Mutating a nanobody against a DUF2795 domain-containing protein

The target is a DUF2795 domain-containing protein from unclassified Chloroflexota, possibly just one domain of it.

Target sequence: MPLALRQAVQEMQANASAREFLETLDYPVSKPDILANAGEASLADSVQEALTKLPDREYESPEDVAEGLKTVA

Starting nanobody, numbered sequentially along the chain: QVQLVESGGGLVQAGGSLTLSCVASGRSFILKSMGWFRQAPGKEREFVAAITSSDGTTNYADSVKGRFTISRDDAKNTVYLQMNSLKPEETAVYYCAARGIIVRVFTVSSAKYWGQGTQVTVSS

Predicted starting complex, target first:
């Protein structure tokens, strides 16, 4: 595969894994608990790094986490 | 839904031993955080012990460390609390509690599923 295509596939897989992970959590869930479960889920390093930047609060849904991630981008 | 059913409570003399069991039933997923809490009359429910399925990490309240042992049998969806060298002040209703994910600190607020409780009475 060309390098650019391989990078695009890897980014798509990382985003799909992140979405799937967020949907498996029991809500409400705190940032520390999100991080604990992310470490077990074999998420890409970039996804785990992004999660560390979440505001330190409770999250009510996968959408709430996604909004939290946008506030730190 | 998940149901938690405790058993093994009863009357025991101070210095004695007792084993509590908690059987989980209902949904067919693994409960990743399970533990025990207790509530004496007129007091708040307090943490006793917790165990995770991911690595078997255990945590104990300082007051029971060295005397109580939590364990689990995932094949039976059961968690146990072995209580040794029991003291009269440990008279309480003991509750099994669980959460479907790993929680870093297992507290009353982080638990999601609760049993009905089992009475433990330690006589002097």
């Amino acid at each position: 595969m060309p390098l650019a295509l391989r990078q695009a596939v890897q980014e798509m897989q990382a985003n799909a894994s992140a979405r799937e992970f967020l949907e498996t959590l029991d809500y409400p869930v705190s940032k520390p608990d999100i991080l604990a479960n992310a470490g077990e889920a074999s998420l890409a390093d970039s996804v785990q790094e992004a999660l560390t930047k979440l505001p330190d609060r409770e999250y009510e849904s996968p959408e709430d986490v996604a909004e939290g991630l946008k506030t730190v981008a | 839904q998940v149901q938690l059913v405790e058993s093994g409570g009863g009357l025991v003399q101070a210095g004695g031993s007792l084993t509590l069991s908690c059987v989980a039933s209902g949904r067919s997923f693994i409960l990743k955080s399970m533990g025990w809490f207790r509530q004496a009359p007129g007091k708040e429910r307090e943490f006793v012990a917790a165990i995770t399925s991911s690595d078997g990490t255990t945590n104990y309240a300082d007051s029971v460390k060295g005397r109580f042992t939590i364990s689990r049998d995932d094949a039976k969806n059961t968690v146990y609390l072995q209580m040794n060298s029991l003291k009269p002040e440990e008279t309480a209703v003991y509750y099994c509690a669980a959460r479907g994910i790993i929680v870093r600190v297992f507290t009353v607020s982080s638990a999601k599923y609760w049993g009905q409780g089992t009475q433990v009475t330690v006589s002097s």

All structures and binding effects here come from computer prediction, with none measured in a laboratory.

The first mutant combines Arg104Gly and Lys112Gln, and its predicted binding is diminished relative to the starting design, our initial template. In the binder's CDR3 loop, Arg104 rests on target Pro32 and hydrogen-bonds through its backbone to target Asp33, while Lys112 grazes target Asp26 and Tyr27. The mutant cannot be placed reliably, and either loss of a positive side chain could be responsible.

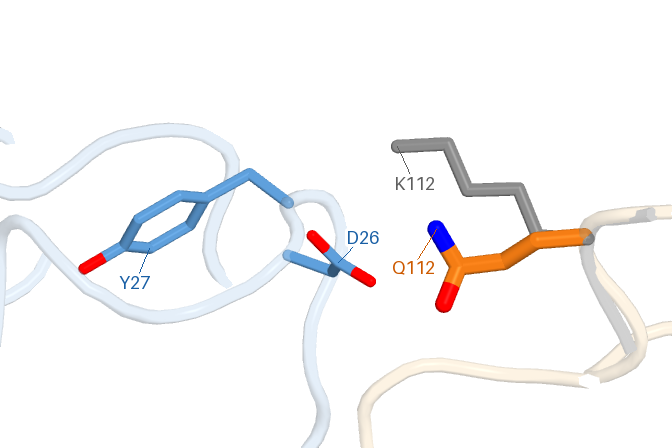
Lys112Gln near target Asp26 and Tyr27, overlaid on the earlier pose, with the old side chain gray, the new one orange and target residues blue. In every panel, a dashed line is a polar contact in that particular model; the text follows the consensus of the predictions, so the two can differ.

Introduce Ile102Arg with Val103Ala and what you get is a decline in predicted binding. In the template's CDR3, Ile102 lies against target Glu40 and makes a backbone hydrogen bond to target Asn37, and Val103 leans on target Asp33. Arginine might seem a natural partner for glutamate, but the pair yields no dependable pose.

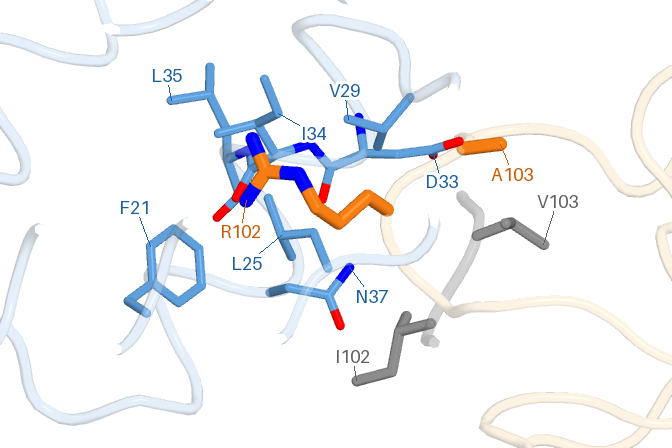
Ile102Arg and Val103Ala overlaid on the earlier pose, with target residues including Val29, Asp33 and Asn37.

Introducing Ile102Tyr and Arg104Leu into the binder lowers its predicted affinity. Both original residues hold a target helix through backbone hydrogen bonds, at Asn37 and Asp33. Such bonds depend on loop shape, which the new side chains may disturb, though the mutant's pose is too uncertain to tell.

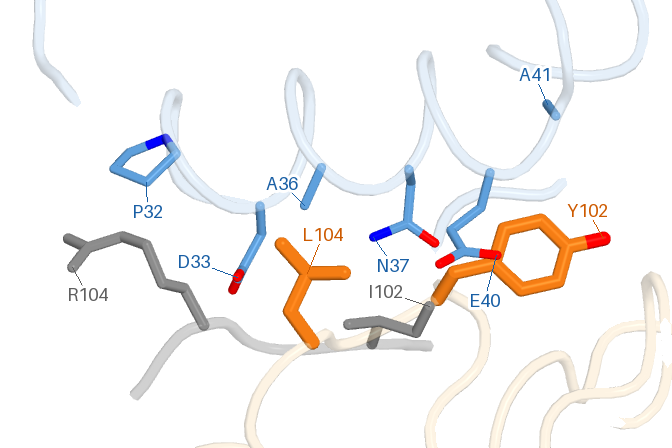
Ile102Tyr and Arg104Leu with target Pro32, Asp33, Asn37 and Glu40.

Against the target, the Arg99Gln mutant is predicted to perform worse than the template. Arg99, in CDR3, forms a salt bridge with target Asp26 and hydrogen-bonds to the backbone of target Asp26 and Pro28. Glutamine is shorter and neutral, and no convincing complex emerges, suggesting that arginine's charge and reach anchor the binder.

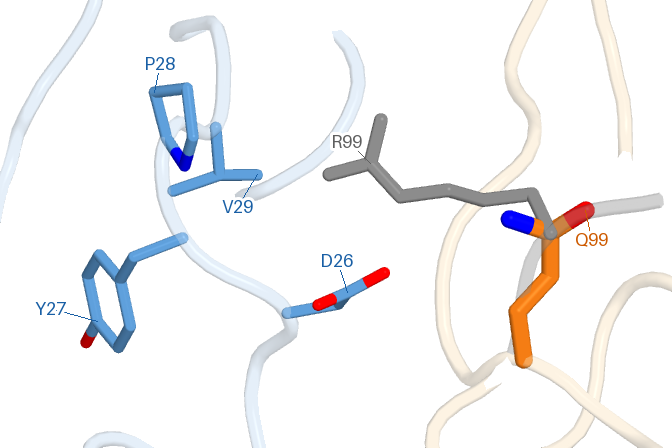
Arg99Gln beside target Asp26, Tyr27, Pro28 and Val29.

The next mutant carries Ser54Thr and Val103Asp; modelled binding is diminished, with no settled pose. Binder Ser54, in CDR2, only brushes target Glu40. Replacing Val103 puts a negative charge where the binder meets target Asp33, so repulsion is plausible, although the mutations are not tested separately.

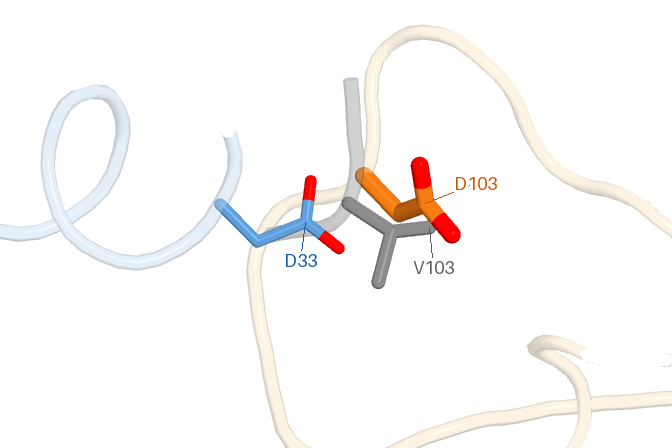
Val103Asp near target Asp33, overlaid on the earlier pose.

Introduce Gly100Ser and you get an improvement in predicted binding. Gly100, in CDR3, hardly reaches target Asp26, whereas serine, with its small hydroxyl side chain, hydrogen-bonds to it. Binder Lys112 also gains a hydrogen bond to the backbone of target Tyr27. These additions probably explain the gain, and this mutant becomes the template.

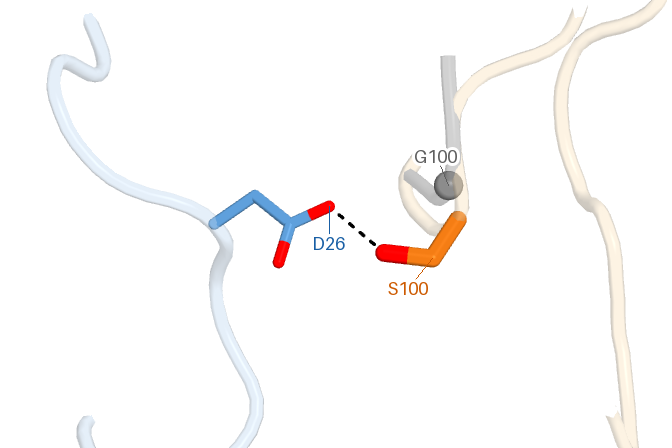
Gly100Ser beside target Asp26.

Introducing Ile101Val and Ile102Tyr sharply lowers predicted affinity. In the template, Ile101 in CDR3 nestles against target Leu25, Asp26 and Val29, and Ile102 against target Asn37 and Glu40. Shortening one side chain and enlarging its neighbour may spoil that fit, as no trustworthy pose remains.

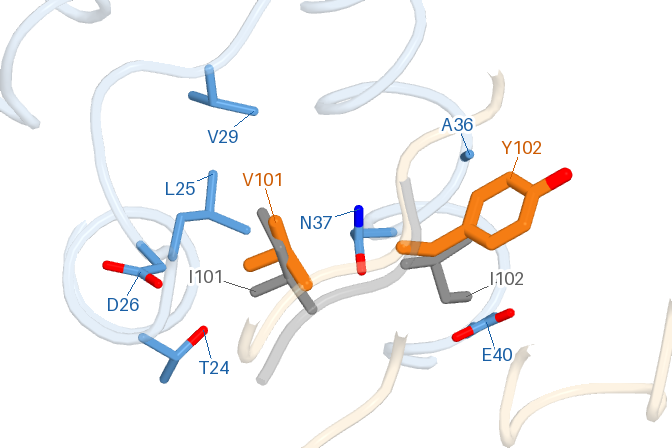
Ile101Val and Ile102Tyr with target Leu25, Val29, Asn37 and Glu40.

The mutant with Thr52Ile and Asp55Ser is predicted to perform better than the template. Neither CDR2 position touches the target consistently, before or after, so contacts do not explain the result. Removing a negative charge might help against an acidic surface, but that is conjecture. Both mutations are carried forward.

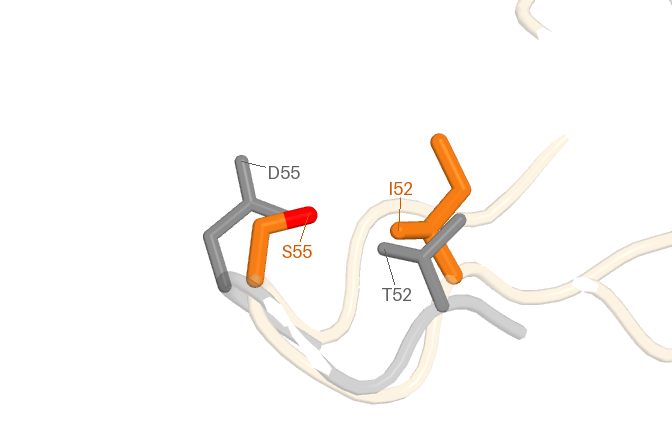
Thr52Ile and Asp55Ser, with no target residue close enough to draw.

In the mutant with Val103Asn and Arg104Lys, predicted binding is greatly diminished. The template's Val103 now just skims target Asp33, while Arg104 lies over target Pro32 and Ala36 and keeps its backbone bond to Asp33. The mutant has no reliable pose, so retaining a positive charge at 104 is not enough in this pairing.

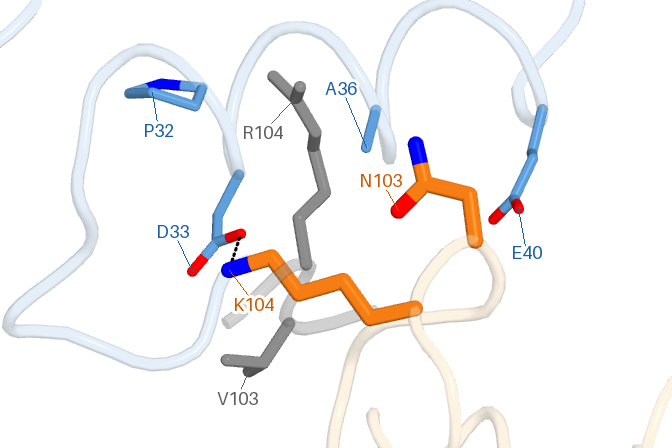
Val103Asn and Arg104Lys with target Pro32, Asp33, Ala36 and Glu40.

Introduce Ser100Arg and there is essentially no shift in predicted binding. Serine's hydrogen bond to target Asp26 gives way to packing and a salt bridge there, plus a bond to the backbone of target Thr24. However, binder Lys112 loses the salt bridge it has with Asp26 in this template. The two cations appear to compete for one carboxylate, and Ser100 stays.

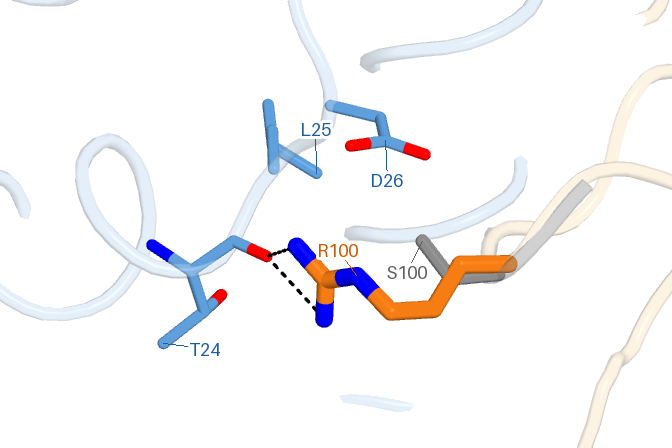
Ser100Arg with target Thr24, Leu25 and Asp26.

Introducing Lys112Arg raises the binder's predicted affinity. Lysine lies against target Asp26, forms a salt bridge with it and bonds to the backbone of target Tyr27. Arginine keeps the bridge and bonds to the backbone of target Pro28 instead, while binder Ser100 loses its bond to Asp26. The broad guanidinium group may span carboxylate and backbone more effectively. Arg112 joins the template.

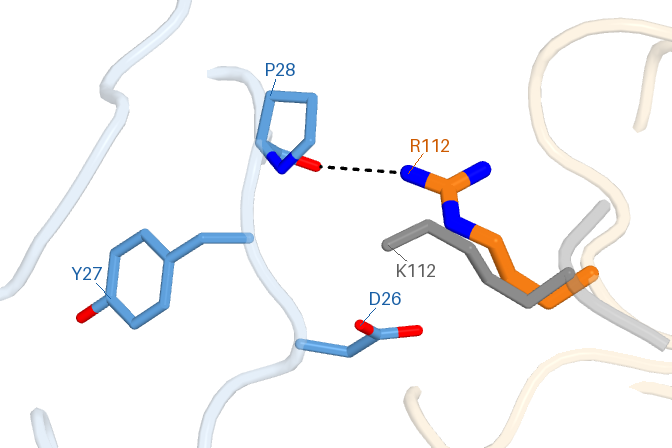
Lys112Arg with target Asp26, Tyr27 and Pro28.

Against the target, Arg112His is expected to perform worse than the template. A hydrogen bond to target Asp26 replaces arginine's salt bridge and its bond to target Pro28. Binder Ser100 regains its bond to Asp26, but this apparently cannot compensate for a shorter, largely uncharged side chain at 112.

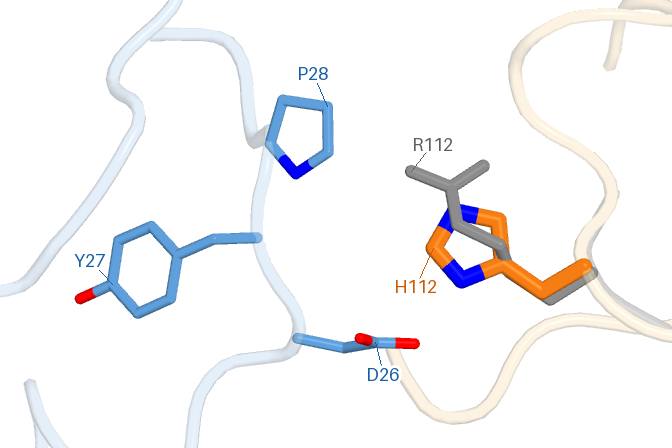
Arg112His with target Asp26, Tyr27 and Pro28.

Another mutant pairs Arg99His with Ser100Tyr; computed binding is severely diminished, and its placement is uncertain. Arg99 grips target Asp26 and the backbone of target Pro28, while Ser100 now scarcely meets Asp26. Losing that arginine is the likelier cause, given Arg99Gln, though the bulky tyrosine may contribute.

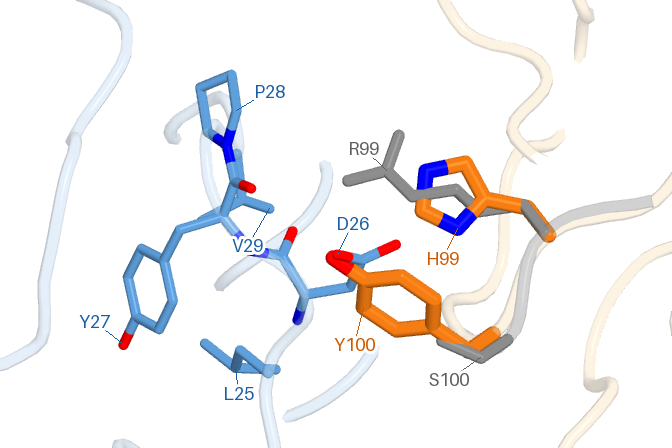
Arg99His and Ser100Tyr overlaid on the earlier pose, with target Leu25, Asp26 and Pro28.

Introduce Ser54Gly with Arg112Gln and predicted binding declines steeply. In this template, Ser54 hydrogen-bonds to target Glu40 and Arg112 pairs with target Asp26. Glycine has no hydroxyl and glutamine no charge, so the binder gives up a polar hold on two separate acids, which may be why no credible pose is found.

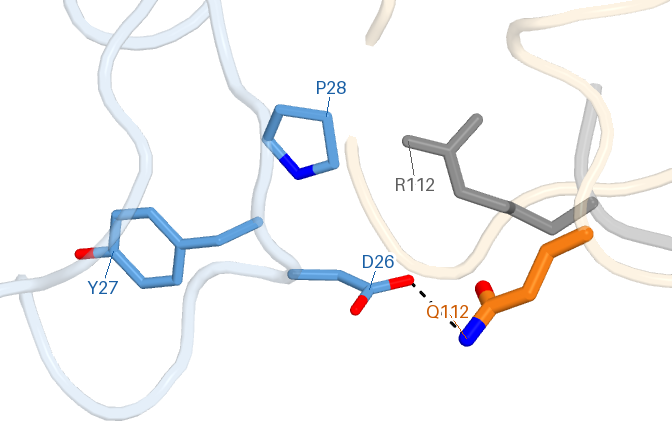
Arg112Gln with target Asp26, Tyr27 and Pro28.

Introducing Ile101Tyr alone greatly lowers predicted affinity and leaves the pose unresolved. Isoleucine fits against target Leu25, Asp26 and Val29, a partly hydrophobic patch. A long aromatic side chain with a polar tip is probably the wrong shape for that space.

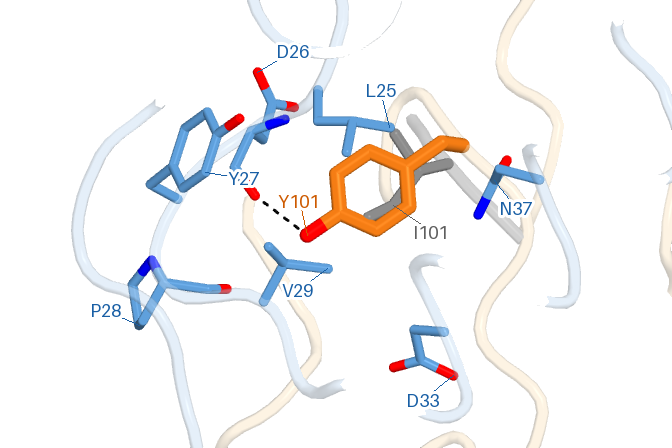
Ile101Tyr with target residues including Leu25, Asp26 and Val29.

The mutant with Arg104Val and Val105Asn is predicted to outperform the template. Val104 gives up arginine's contact with target Ala36 but still covers target Pro32 and keeps the backbone bond to target Asp33. Asn105, also in CDR3, lightly touches Asp33, where valine had no regular contact. Position 104 thus needs no charge here, and a branched side chain may steady the backbone, but neither mutation can be credited alone. Both enter the template.

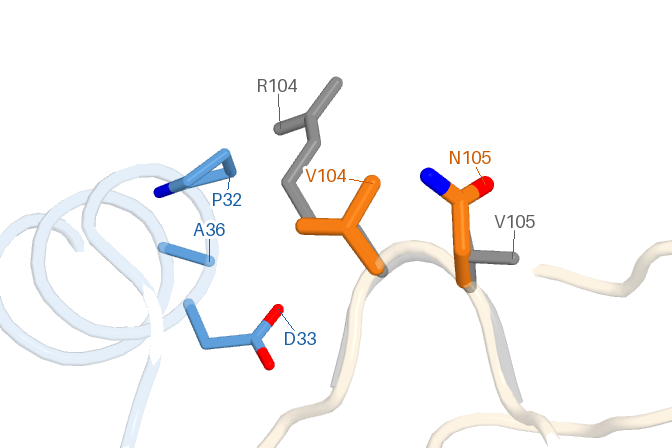
Arg104Val and Val105Asn with target Pro32, Asp33 and Ala36.

In mutant Ile30Asp, predicted binding is roughly preserved. This CDR1 position has no lasting target contact as either residue, which may be why a large change in chemistry matters little. The template keeps Ile30.

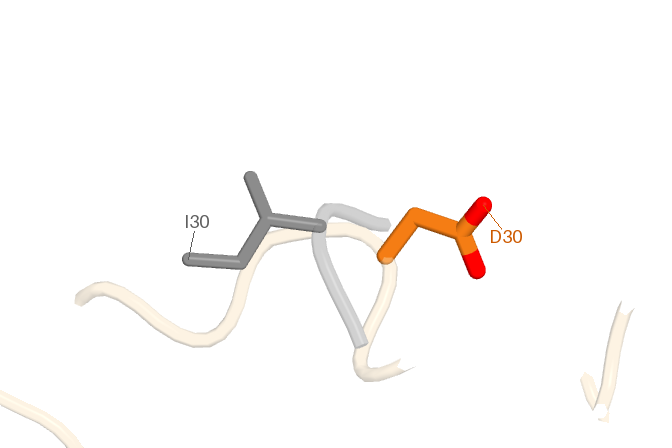
Ile30Asp, with no target residue near enough to show.

Introduce Met34Thr and you see little shift in modelled binding. Neither methionine nor the smaller, polar threonine engages the target steadily from this CDR1 position, and Met34 is retained.

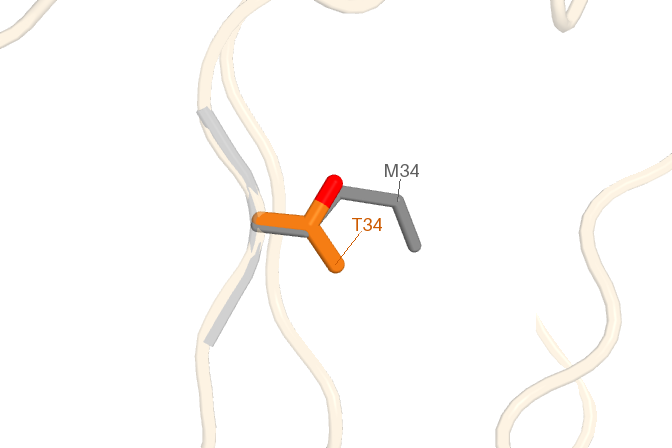
Met34Thr, with no target residue within drawing range.

Introducing Ser109Asp keeps predicted affinity about the same. Although it belongs to CDR3, this position makes no persistent target contact before or after, so the added charge presumably sits clear of the target's acids. The template is unchanged.

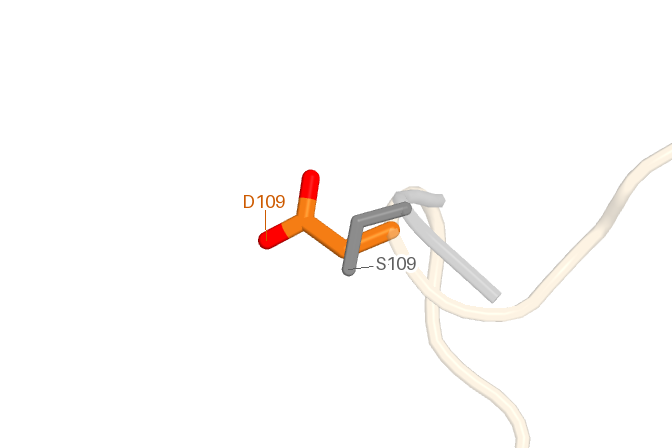
Ser109Asp, with no target residue close enough to appear.

The best design carries Thr52Ile, Asp55Ser, Gly100Ser, Arg104Val, Val105Asn and Lys112Arg. It is predicted to bind far better than the starting nanobody, with a confidently modelled interface.

Final sequence: QVQLVESGGGLVQAGGSLTLSCVASGRSFILKSMGWFRQAPGKEREFVAAIISSSGTTNYADSVKGRFTISRDDAKNTVYLQMNSLKPEETAVYYCAARSIIVVNFTVSSARYWGQGTQVTVSS

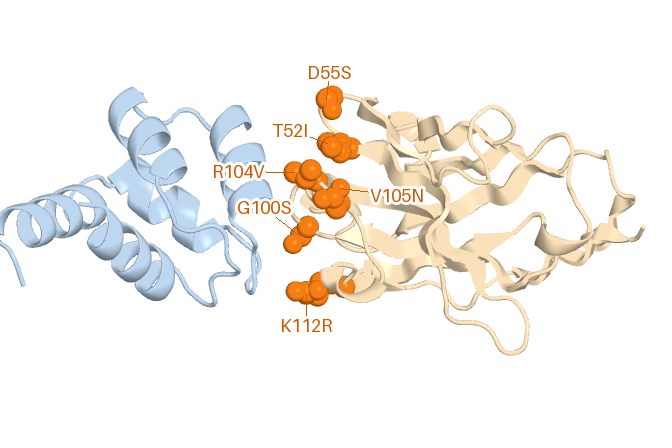
The final complex, with the target pale blue, the binder pale orange and side chains that differ from the start as orange spheres.

The predictions favor a binder that meets the target's Leu25 to Val29 loop with both charge and a close hydrophobic fit. Arginines at binder positions 99 and 112 form salt bridges with target Asp26, and Arg99 also bonds to the loop's backbone. Ile101 covers target Leu25 and Val29. At binder position 100, serine is preferred to glycine, while arginine adds no net benefit.

Along the adjoining target helix, the predictions favor branched aliphatic side chains. Binder Ile102 sits on target Ala36, Asn37 and Glu40, Val103 on Asp33, and Val104, introduced together with Asn105, on Pro32. Backbone hydrogen bonds run from Ile102 to Asn37 and from Val104 to Asp33, and the binder's Ser54 reaches target Glu40. Ile52 and Ser55 are favored as a pair despite lacking steady contacts.

The changes to avoid, by these predictions, are glutamine or histidine in place of either anchoring arginine, and tyrosine at 101. Every replacement at 102 or 103 also fares worse, though only double mutants test them. Binder positions 30, 34 and 109 tolerate the mutations tried but offer no predicted gain.